Antibody Fv variants against bacterial 7,8-dihydroneopterin aldolase

Target, 7,8-dihydroneopterin aldolase: MDIVFIKQLQVDTVIGVYDWEKSILQRLLLDLTLTTDNQRAAATDDIGLTLDYAVIAEKVTALITAQPIELIETVAERVAQMLLTDFATSKVEVTVSKPGAVAQALTVGVHIVRSANDIRPPRRSV

Starting Fv, with VH and VL each numbered sequentially: VH: QVQLQESGPGLVKPSETLSLTCTVSGFLLGNYGWHWVRQAPGKGLEWLGVIVPNGTPYYNTPFTSRLTISVDTSKNQFSLKLSSVTAADTAVYYCARGPETGFGHWGQGTLVTVSS VL: EIVLTQSPDFQSVTPKEKVTITCRASQSVSTNLHWYQQKPDQSPKLLIKHASTLESGIPSRFSGSGSGTDFTLTINSLEAEDAATYYCQQARYPPRTFGQGTKLEIK

Modelled complex:
Amino acid sequence: MDIVFIKQLQVDTVIGVYDWEKSILQRLLLDLTLTTDNQRAAATDDIGLTLDYAVIAEKVTALITAQPIELIETVAERVAQMLLTDFATSKVEVTVSKPGAVAQALTVGVHIVRSANDIRPPRRSV
Amino acid sequence: QVQLQESGPGLVKPSETLSLTCTVSGFLLGNYGWHWVRQAPGKGLEWLGVIVPNGTPYYNTPFTSRLTISVDTSKNQFSLKLSSVTAADTAVYYCARGPETGFGHWGQGTLVTVSS
Amino acid sequence: EIVLTQSPDFQSVTPKEKVTITCRASQSVSTNLHWYQQKPDQSPKLLIKHASTLESGIPSRFSGSGSGTDFTLTINSLEAEDAATYYCQQARYPPRTFGQGTKLEIK
């Protein structure tokens, strides 16, 4: 299976649990990997048959900045679920890095892997 | 008990730099955001900026080109410099700590007058 | 930036009356809204945090309510010492912003 990826997508947002974090924008860095089949798009040179990473970057940024989020784990999970729901991919890998969060470290972060099997079906009414 | 006290010249000439220091006693600076707020005479409160535990300052947008907030951990102090001042910068300047949401600890304030 | 509009700007009040001050945000701030009291020549004093939580040492006649865009500070039985200017502050989105203030005076 092929992938489409974005490395080091920069998103400035309100993130964190501390009161002073709610007074500032902090930079998150995201690495995204979406499993897909690129063979048909490559055979015909057709952008309509592949994942559009400009649209992916736009939607991920909008999701993260829509409201304050406290945990980077929550950022990663919401991004993964949106990607599996809104794009033609069976598996995503999401890394969210928060540089400067620990003075002794260049960065800290979370890495998750989610597949289409991890999406729960909608609840039935009744 | 945390106590904050502003200090610095009360009179600054136009176009010069306003410089204030907040001395913190009863508590060490680390793990908190340290804020500057000002109030022009007869006016409301205006948030200027914060310095966060790793020493990085963040400024309210109108002040990004003129404001410097810094920390001196050896003296348990944080400071404000505002360059190119005008009469509009005449205000009482407060330092504040916000370990919880809201500013629970304030200095007494110091009036800075910008006048020839 | 989020604009906070207080109402009224000024109110002359009689002791023991109930006083209500409102704060309206230009967009939702959830419950990240705080109230301060400022007496003449004094620094602001935190009264209410997170819309409704009374700060330690503040008399129980003060209360706060609301969420989203509409918030209220209530003084249930005004005392003479409550003559002051009251400010709301939002802390959900940078920059932190304050309302324009509501001045209470004793009749």

All structures and binding outcomes described here were computed, and none was measured.

1. The predicted effect of VH Y32D/G98N on binding, judged against the starting design, was an improvement. In CDR-H3, VH G98 had only grazed target D19. The asparagine packed against target D19 and W20 and formed hydrogen bonds to D19 and the W20 backbone. VH G102 took over from VH T101 in making a backbone hydrogen bond to target D19, and VL R96 gained a bond to that residue's backbone. VH position 32, in CDR-H1, stayed at the fringe of target W20. The new amide, able to both donate and accept hydrogen bonds, offered a plausible explanation, but neither edit was tested alone. This variant became the baseline.

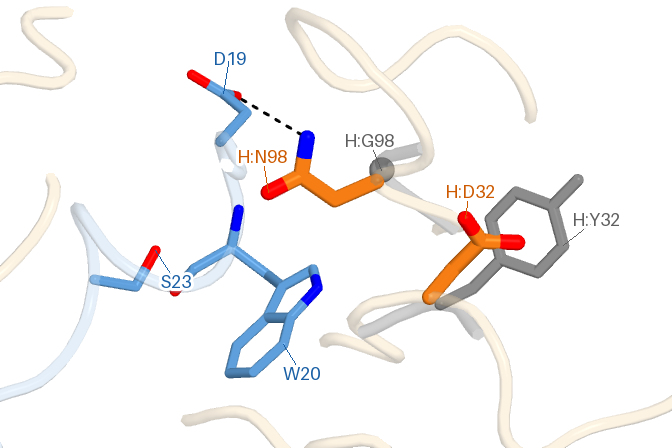
VH G98N and Y32D near target D19, W20 and S23, with old side chains in gray, new ones in orange and target residues in blue. In every panel, a dashed line is a polar contact in that particular model; the description keeps to bonds found in a majority of the models.

2. Against the baseline, the VH V50Y variant lost heavily on predicted affinity. The valine, in CDR-H2, had made only marginal contact with target S23 and I24, and with tyrosine the complex could not be modelled reliably. A large aromatic ring may not have fitted there, since light contact need not mean spare room. The valine was kept.

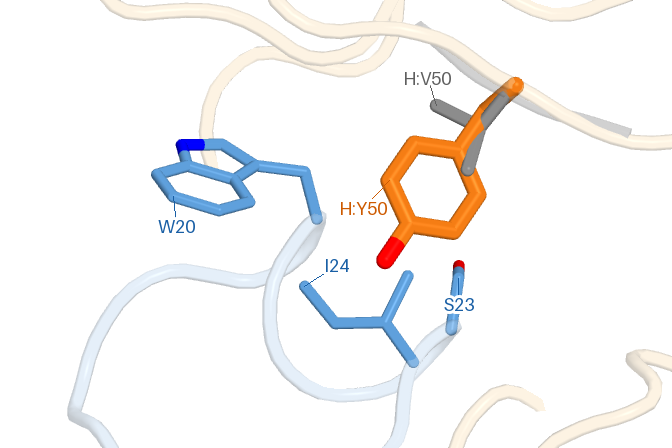
VH V50Y laid onto the earlier design's pose, with target W20, S23 and I24.

3. For VH V52I, predicted binding to the target was about steady. Isoleucine sat against target W20 and I24, just as valine had at this CDR-H2 position. Both are branched, nonpolar side chains suited to that hydrophobic pair, and the extra carbon reached no new partner. The baseline did not change.

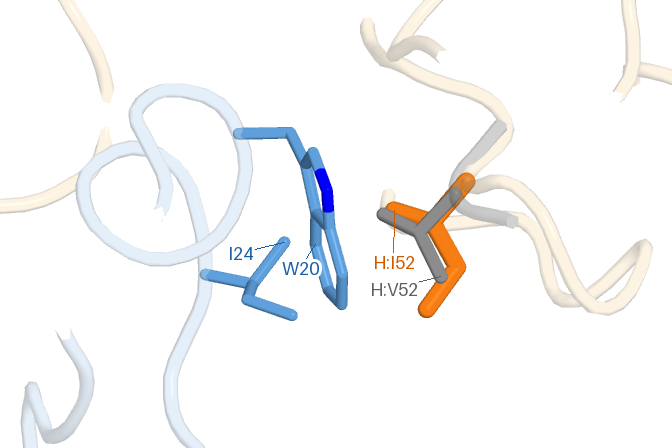
VH V52I beside target W20 and I24.

4. There was reason to expect that VH P53A with VL R96S made binding neither much stronger nor much weaker. VH P53, in CDR-H2, had rested on target W20. VL R96, in CDR-L3, had formed a salt bridge with target D19 and hydrogen bonds to its backbone and to target S23. Neither replacement held a consistent contact, and the pose shifted. VH N31 met target W20, VH T56 met target I24, and VH Y58 moved from target I24 to S23, while VH N98 lost its bond and packing with target D19. The new packing may have offset the losses. Neither edit was carried forward from this variant.

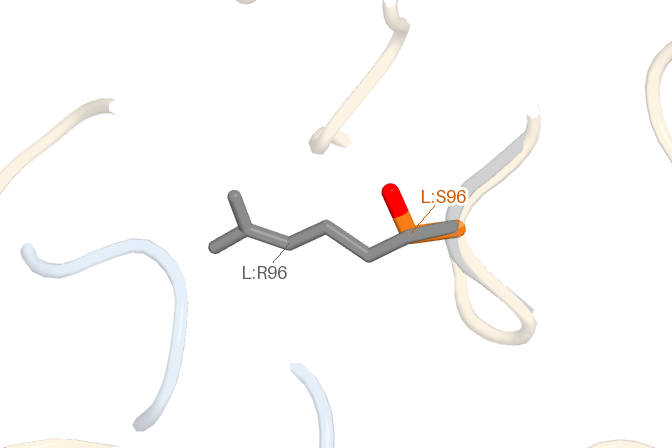
VL R96S with the old binder laid onto the new pose and no target residue near enough to draw.

5. The computed effect of VH N98M with VL P94S, judged against the baseline, was a large reduction in binding. Methionine could not reproduce the hydrogen bonds from VH N98 to target D19 and W20. In CDR-L3, a small polar serine replaced a rigid ring that had nestled among target V14, S23, I24 and L25. No dependable pose emerged, and either edit or both could have been responsible. Both were dropped.

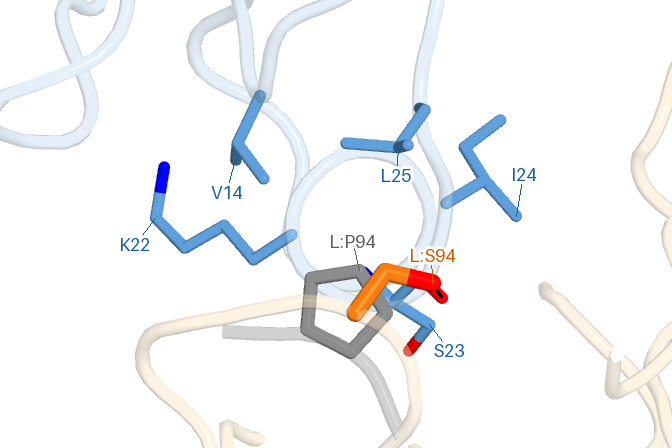
VL P94S among target V14, K22, S23, I24 and L25.

6. Against the baseline, the variant with VH E100R and VL R96Y lost by a wide margin on modelled affinity. VH E100, in CDR-H3, had only brushed target D19, whereas VL R96 had bonded to target D19 and S23. The variant's placement on the target was uncertain. Since variant 4 had tolerated removal of VL R96, the missing salt bridge seemed an incomplete explanation. The bulk of tyrosine or the charge reversal in CDR-H3 may have mattered more. The baseline stood.

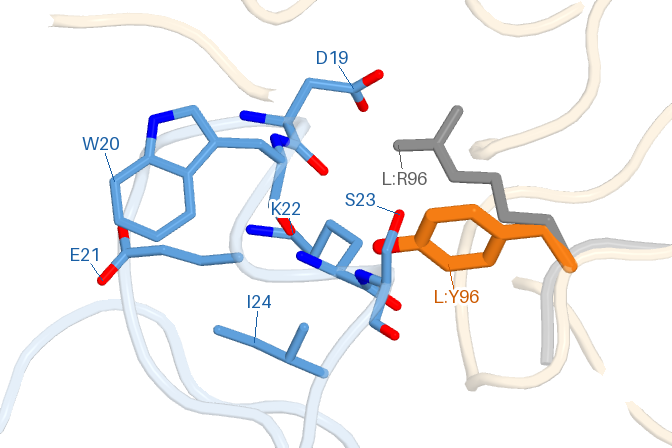
VL R96Y laid onto the earlier design's pose, with target D19, W20, E21, K22, S23 and I24.

7. For VH Y58I, predicted binding was much lower. The CDR-H2 tyrosine had lain against target I24, and the isoleucine variant yielded no trustworthy structure of the complex. This single edit suggested that hydrophobic character was not enough at the position. A shorter, branched side chain probably lacked the reach and flat face that the ring offered to target I24. The tyrosine stayed.

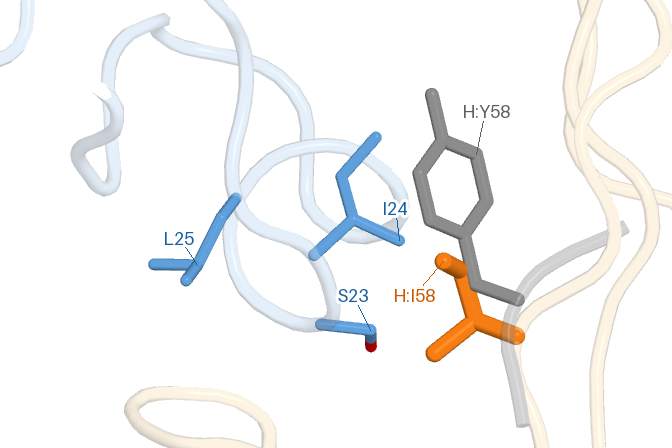
VH Y58I next to target S23, I24 and L25.

8. There was reason to expect that VH T56S/Y58Q made binding weaker. Both edits lay in CDR-H2, where VH T56 had no regular partner in the baseline and VH Y58 leaned on target I24. The new contacts could not be assigned with confidence. The result fitted a need for the ring at VH position 58, which a flexible, polar glutamine would not meet, although a contribution from VH T56S could not be excluded. The pair was set aside.

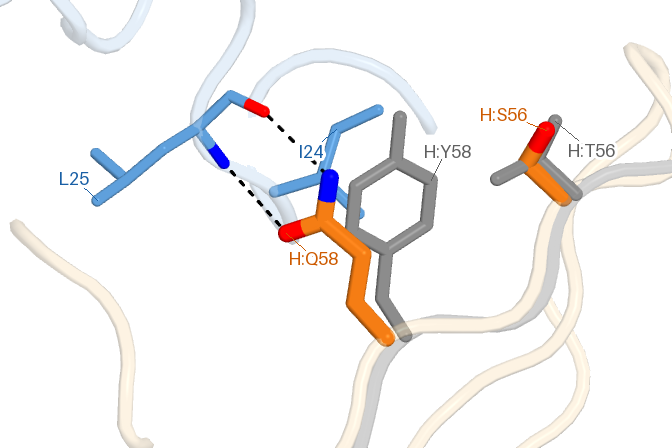
VH Y58Q and T56S with target I24 and L25.

9. The modelled effect of VH G102A on binding, judged against the baseline, was an improvement. This CDR-H3 glycine had made a backbone hydrogen bond to target D19, while the alanine had no lasting contact of its own. Around it, the VH E100 backbone bonded to target D19, VH T101 packed against target K22, and VL R96 bonded to the K22 backbone. VH N98 lost its packing with target D19 and its bonds to D19 and W20. Alanine restricts the backbone more than glycine does and may have favored a better loop shape, but the exchange of contacts did not itself explain the gain. The edit joined the baseline.

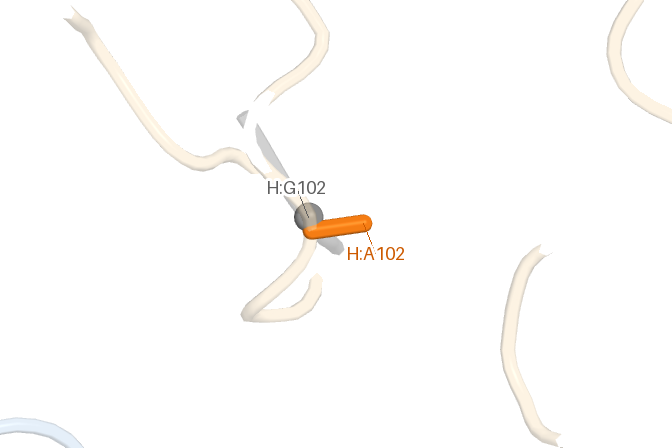
VH G102A with the old binder laid onto the new pose and no target residue within drawing distance.

10. Against the baseline, the VL P94D variant lost badly on predicted affinity. The proline had fitted against target V14, S23, I24 and L25, and with aspartate the Fv found no well-defined position. The likely cost was that of placing a charge against a mostly nonpolar patch, perhaps together with a looser CDR-L3 backbone. Unlike variant 5, this one isolated the position. The proline was retained.

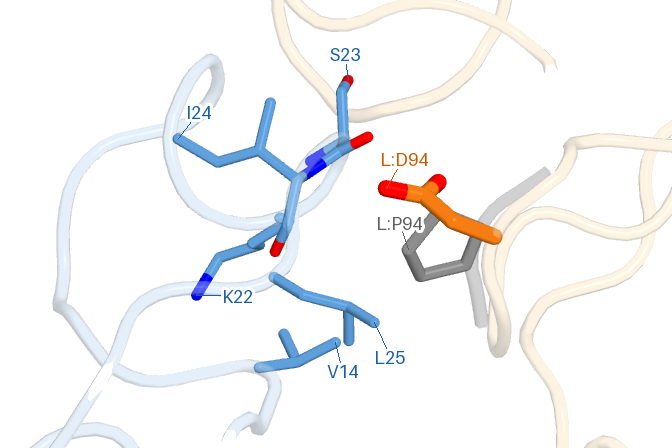
VL P94D laid onto the earlier design's pose, with target V14, K22, S23, I24 and L25.

11. For VH P57A with VL Y93F/R96S, computed binding was higher. VL Y93, in CDR-L3, had hydrogen-bonded to the backbone of target A66 and Q67 and packed against Q67 and P68. Phenylalanine, which lacks the hydroxyl, gave up those bonds and packed against all three residues. VL R96 had bonded to target S23 and the K22 backbone and rested on S23, whereas serine made no persistent contact. Neither residue at VH position 57, in CDR-H2, steadily engaged the target. Polar groups must shed water to bond at an interface, so the lost bonds may have been worth little, but no single edit could be credited. All three entered the baseline.

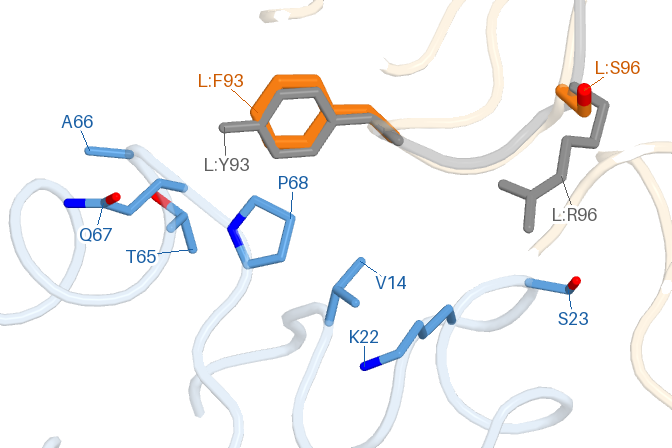
VL Y93F and R96S with target V14, K22, S23, T65, A66, Q67 and P68.

12. There was reason to expect that VH V52A/T101S with VL R92K made binding far weaker. At VH position 52, alanine still touched target W20 but no longer reached I24. VH T101 had packed against target K22, and serine only skimmed D19 and K22. In CDR-L3, lysine kept the contact that VL R92 had made with target P68 and added Q67. Thinner packing from the two trimmed VH side chains was a reasonable reading, though the three edits were not separated. None was kept.

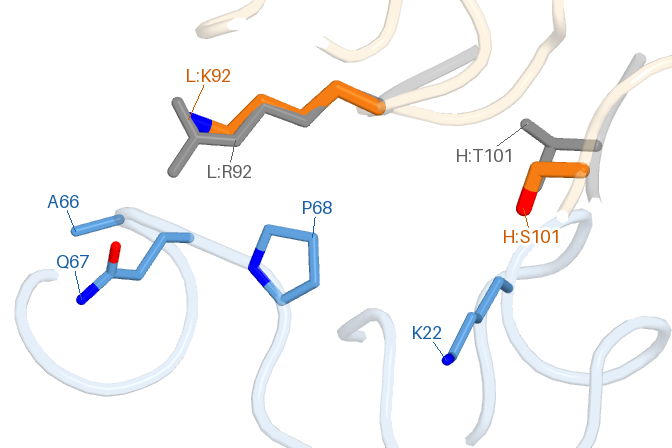
VL R92K and VH T101S with target K22, A66, Q67 and P68.

13. The predicted effect of VH E100I with VL R92Q/P94Q, judged against the baseline, was a steep reduction in binding. VH E100 had bonded to target D19 through its backbone, VL R92 had rested on target P68, and VL P94 had covered target V14 and S23 through L25. The resulting pose was too uncertain to interpret. Another polar replacement for the proline echoed variants 5 and 10, although the other two edits may have added to the loss. The baseline was unchanged.

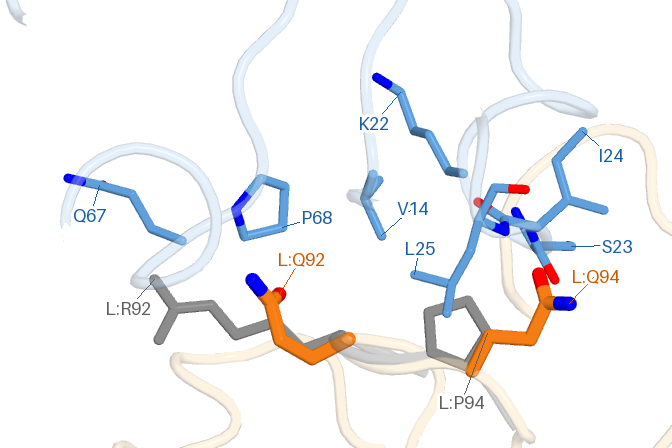
VL P94Q and R92Q laid onto the earlier design's pose, with target V14, K22 through L25, Q67 and P68.

14. Against the baseline, the variant with VH N98E and VL A91T lost on computed affinity. By this stage VH N98 was hydrogen-bonded to target S23, and glutamate preserved that bond. VL position 91, in CDR-L3, remained at the edge of target K22, while VH Y58 gained packing against target L25. These contacts did not account for the decline. Repulsion between the new carboxylate and target D19 was one untested possibility. Both edits were left out.

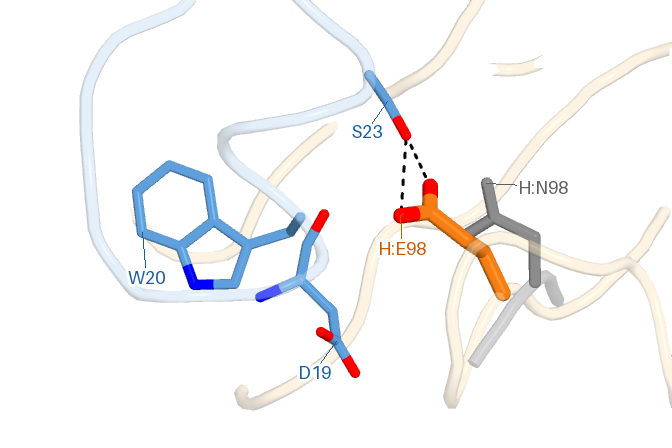
VH N98E near target D19, W20 and S23.

15. For VH V52L with VL R92A/F93N, modelled binding was far lower. VH V52 had packed against target W20 and I24, VL R92 against target P68, and VL F93 against target A66, Q67 and P68. No reliable arrangement was obtained for the variant. The VL edits removed much of the surface facing target P68, and leucine changed the shape presented to target W20, so either area could have suffered. The variant was not adopted.

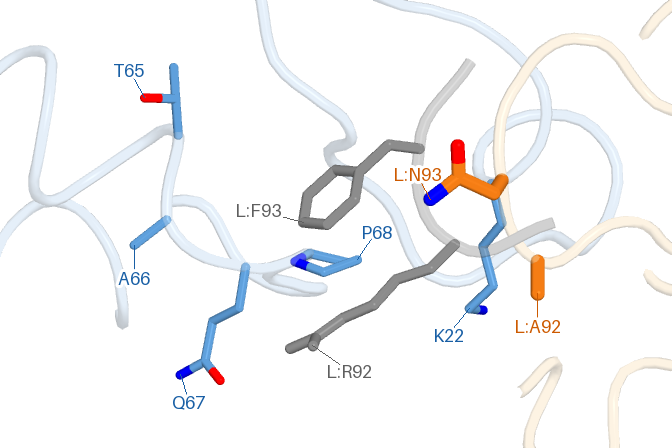
VL F93N and R92A with target K22, T65, A66, Q67 and P68.

16. There was reason to expect that VH G33L with VL A91W made binding much weaker. VH G33, in CDR-H1, had lain just within reach of target W20, as had VL A91 of target K22. With both enlarged, the Fv could not be placed with any certainty. As with VH V50Y, added bulk may have crowded the interface or disturbed the antibody's own loops, though the share of each edit was unknown. Both small residues were kept.

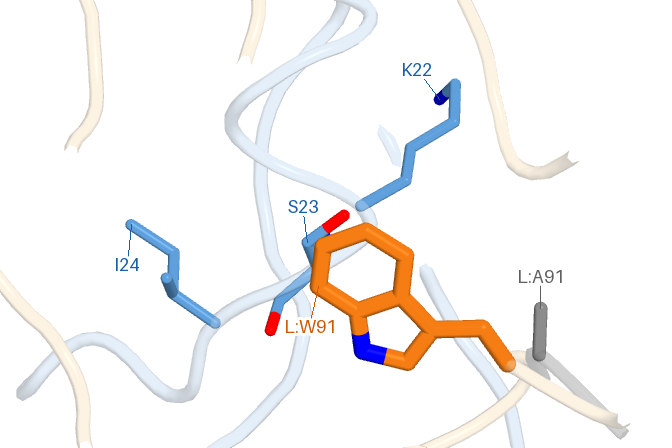
VL A91W laid onto the earlier design's pose, with target K22, S23 and I24.

The best design overall was variant 11, which carried VH Y32D/P57A/G98N/G102A and VL Y93F/R96S. Its predicted binding was far better than that of the start, and its interface was modelled with confidence.

Final Fv: VH: QVQLQESGPGLVKPSETLSLTCTVSGFLLGNDGWHWVRQAPGKGLEWLGVIVPNGTAYYNTPFTSRLTISVDTSKNQFSLKLSSVTAADTAVYYCARNPETAFGHWGQGTLVTVSS VL: EIVLTQSPDFQSVTPKEKVTITCRASQSVSTNLHWYQQKPDQSPKLLIKHASTLESGIPSRFSGSGSGTDFTLTINSLEAEDAATYYCQQARFPPSTFGQGTKLEIK

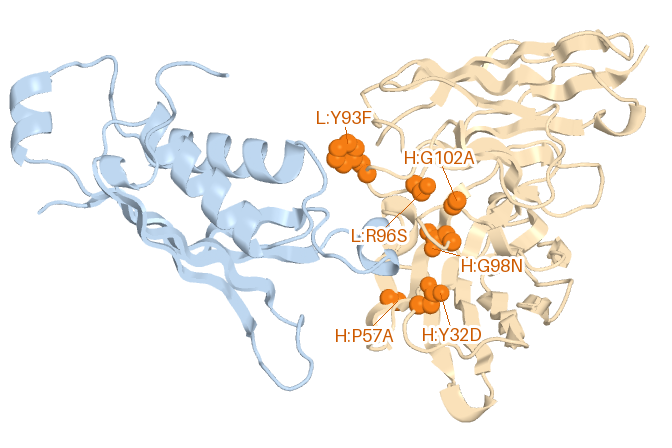
The whole final complex, with the target in pale blue, the binder in pale orange and side chains that differ from the start as orange spheres.

The predictions favored well-fitted nonpolar packing around target W20, I24 and P68. The clearest preferences, each supported by a single edit, were proline at VL 94 against target V14 and S23 through L25, and tyrosine at VH 58 against target I24. VH 52 accepted valine or isoleucine against target W20 and I24. Combined edits gave more tentative support for an aromatic ring at VL 93 and arginine at VL 92 beside target P68.

Along target D19, K22 and S23, the favored CDR-H3 had a neutral amide at VH 98, a backbone hydrogen bond from VH E100, packing from VH T101 and alanine at VH 102. A salt bridge to target D19 was not required. The predictions argued against polar or charged replacements for VL P94 and against losing the VH Y58 ring. They also disfavored a bulky ring at VH 50 and, at least in combination, large side chains at VH 33 and VL 91.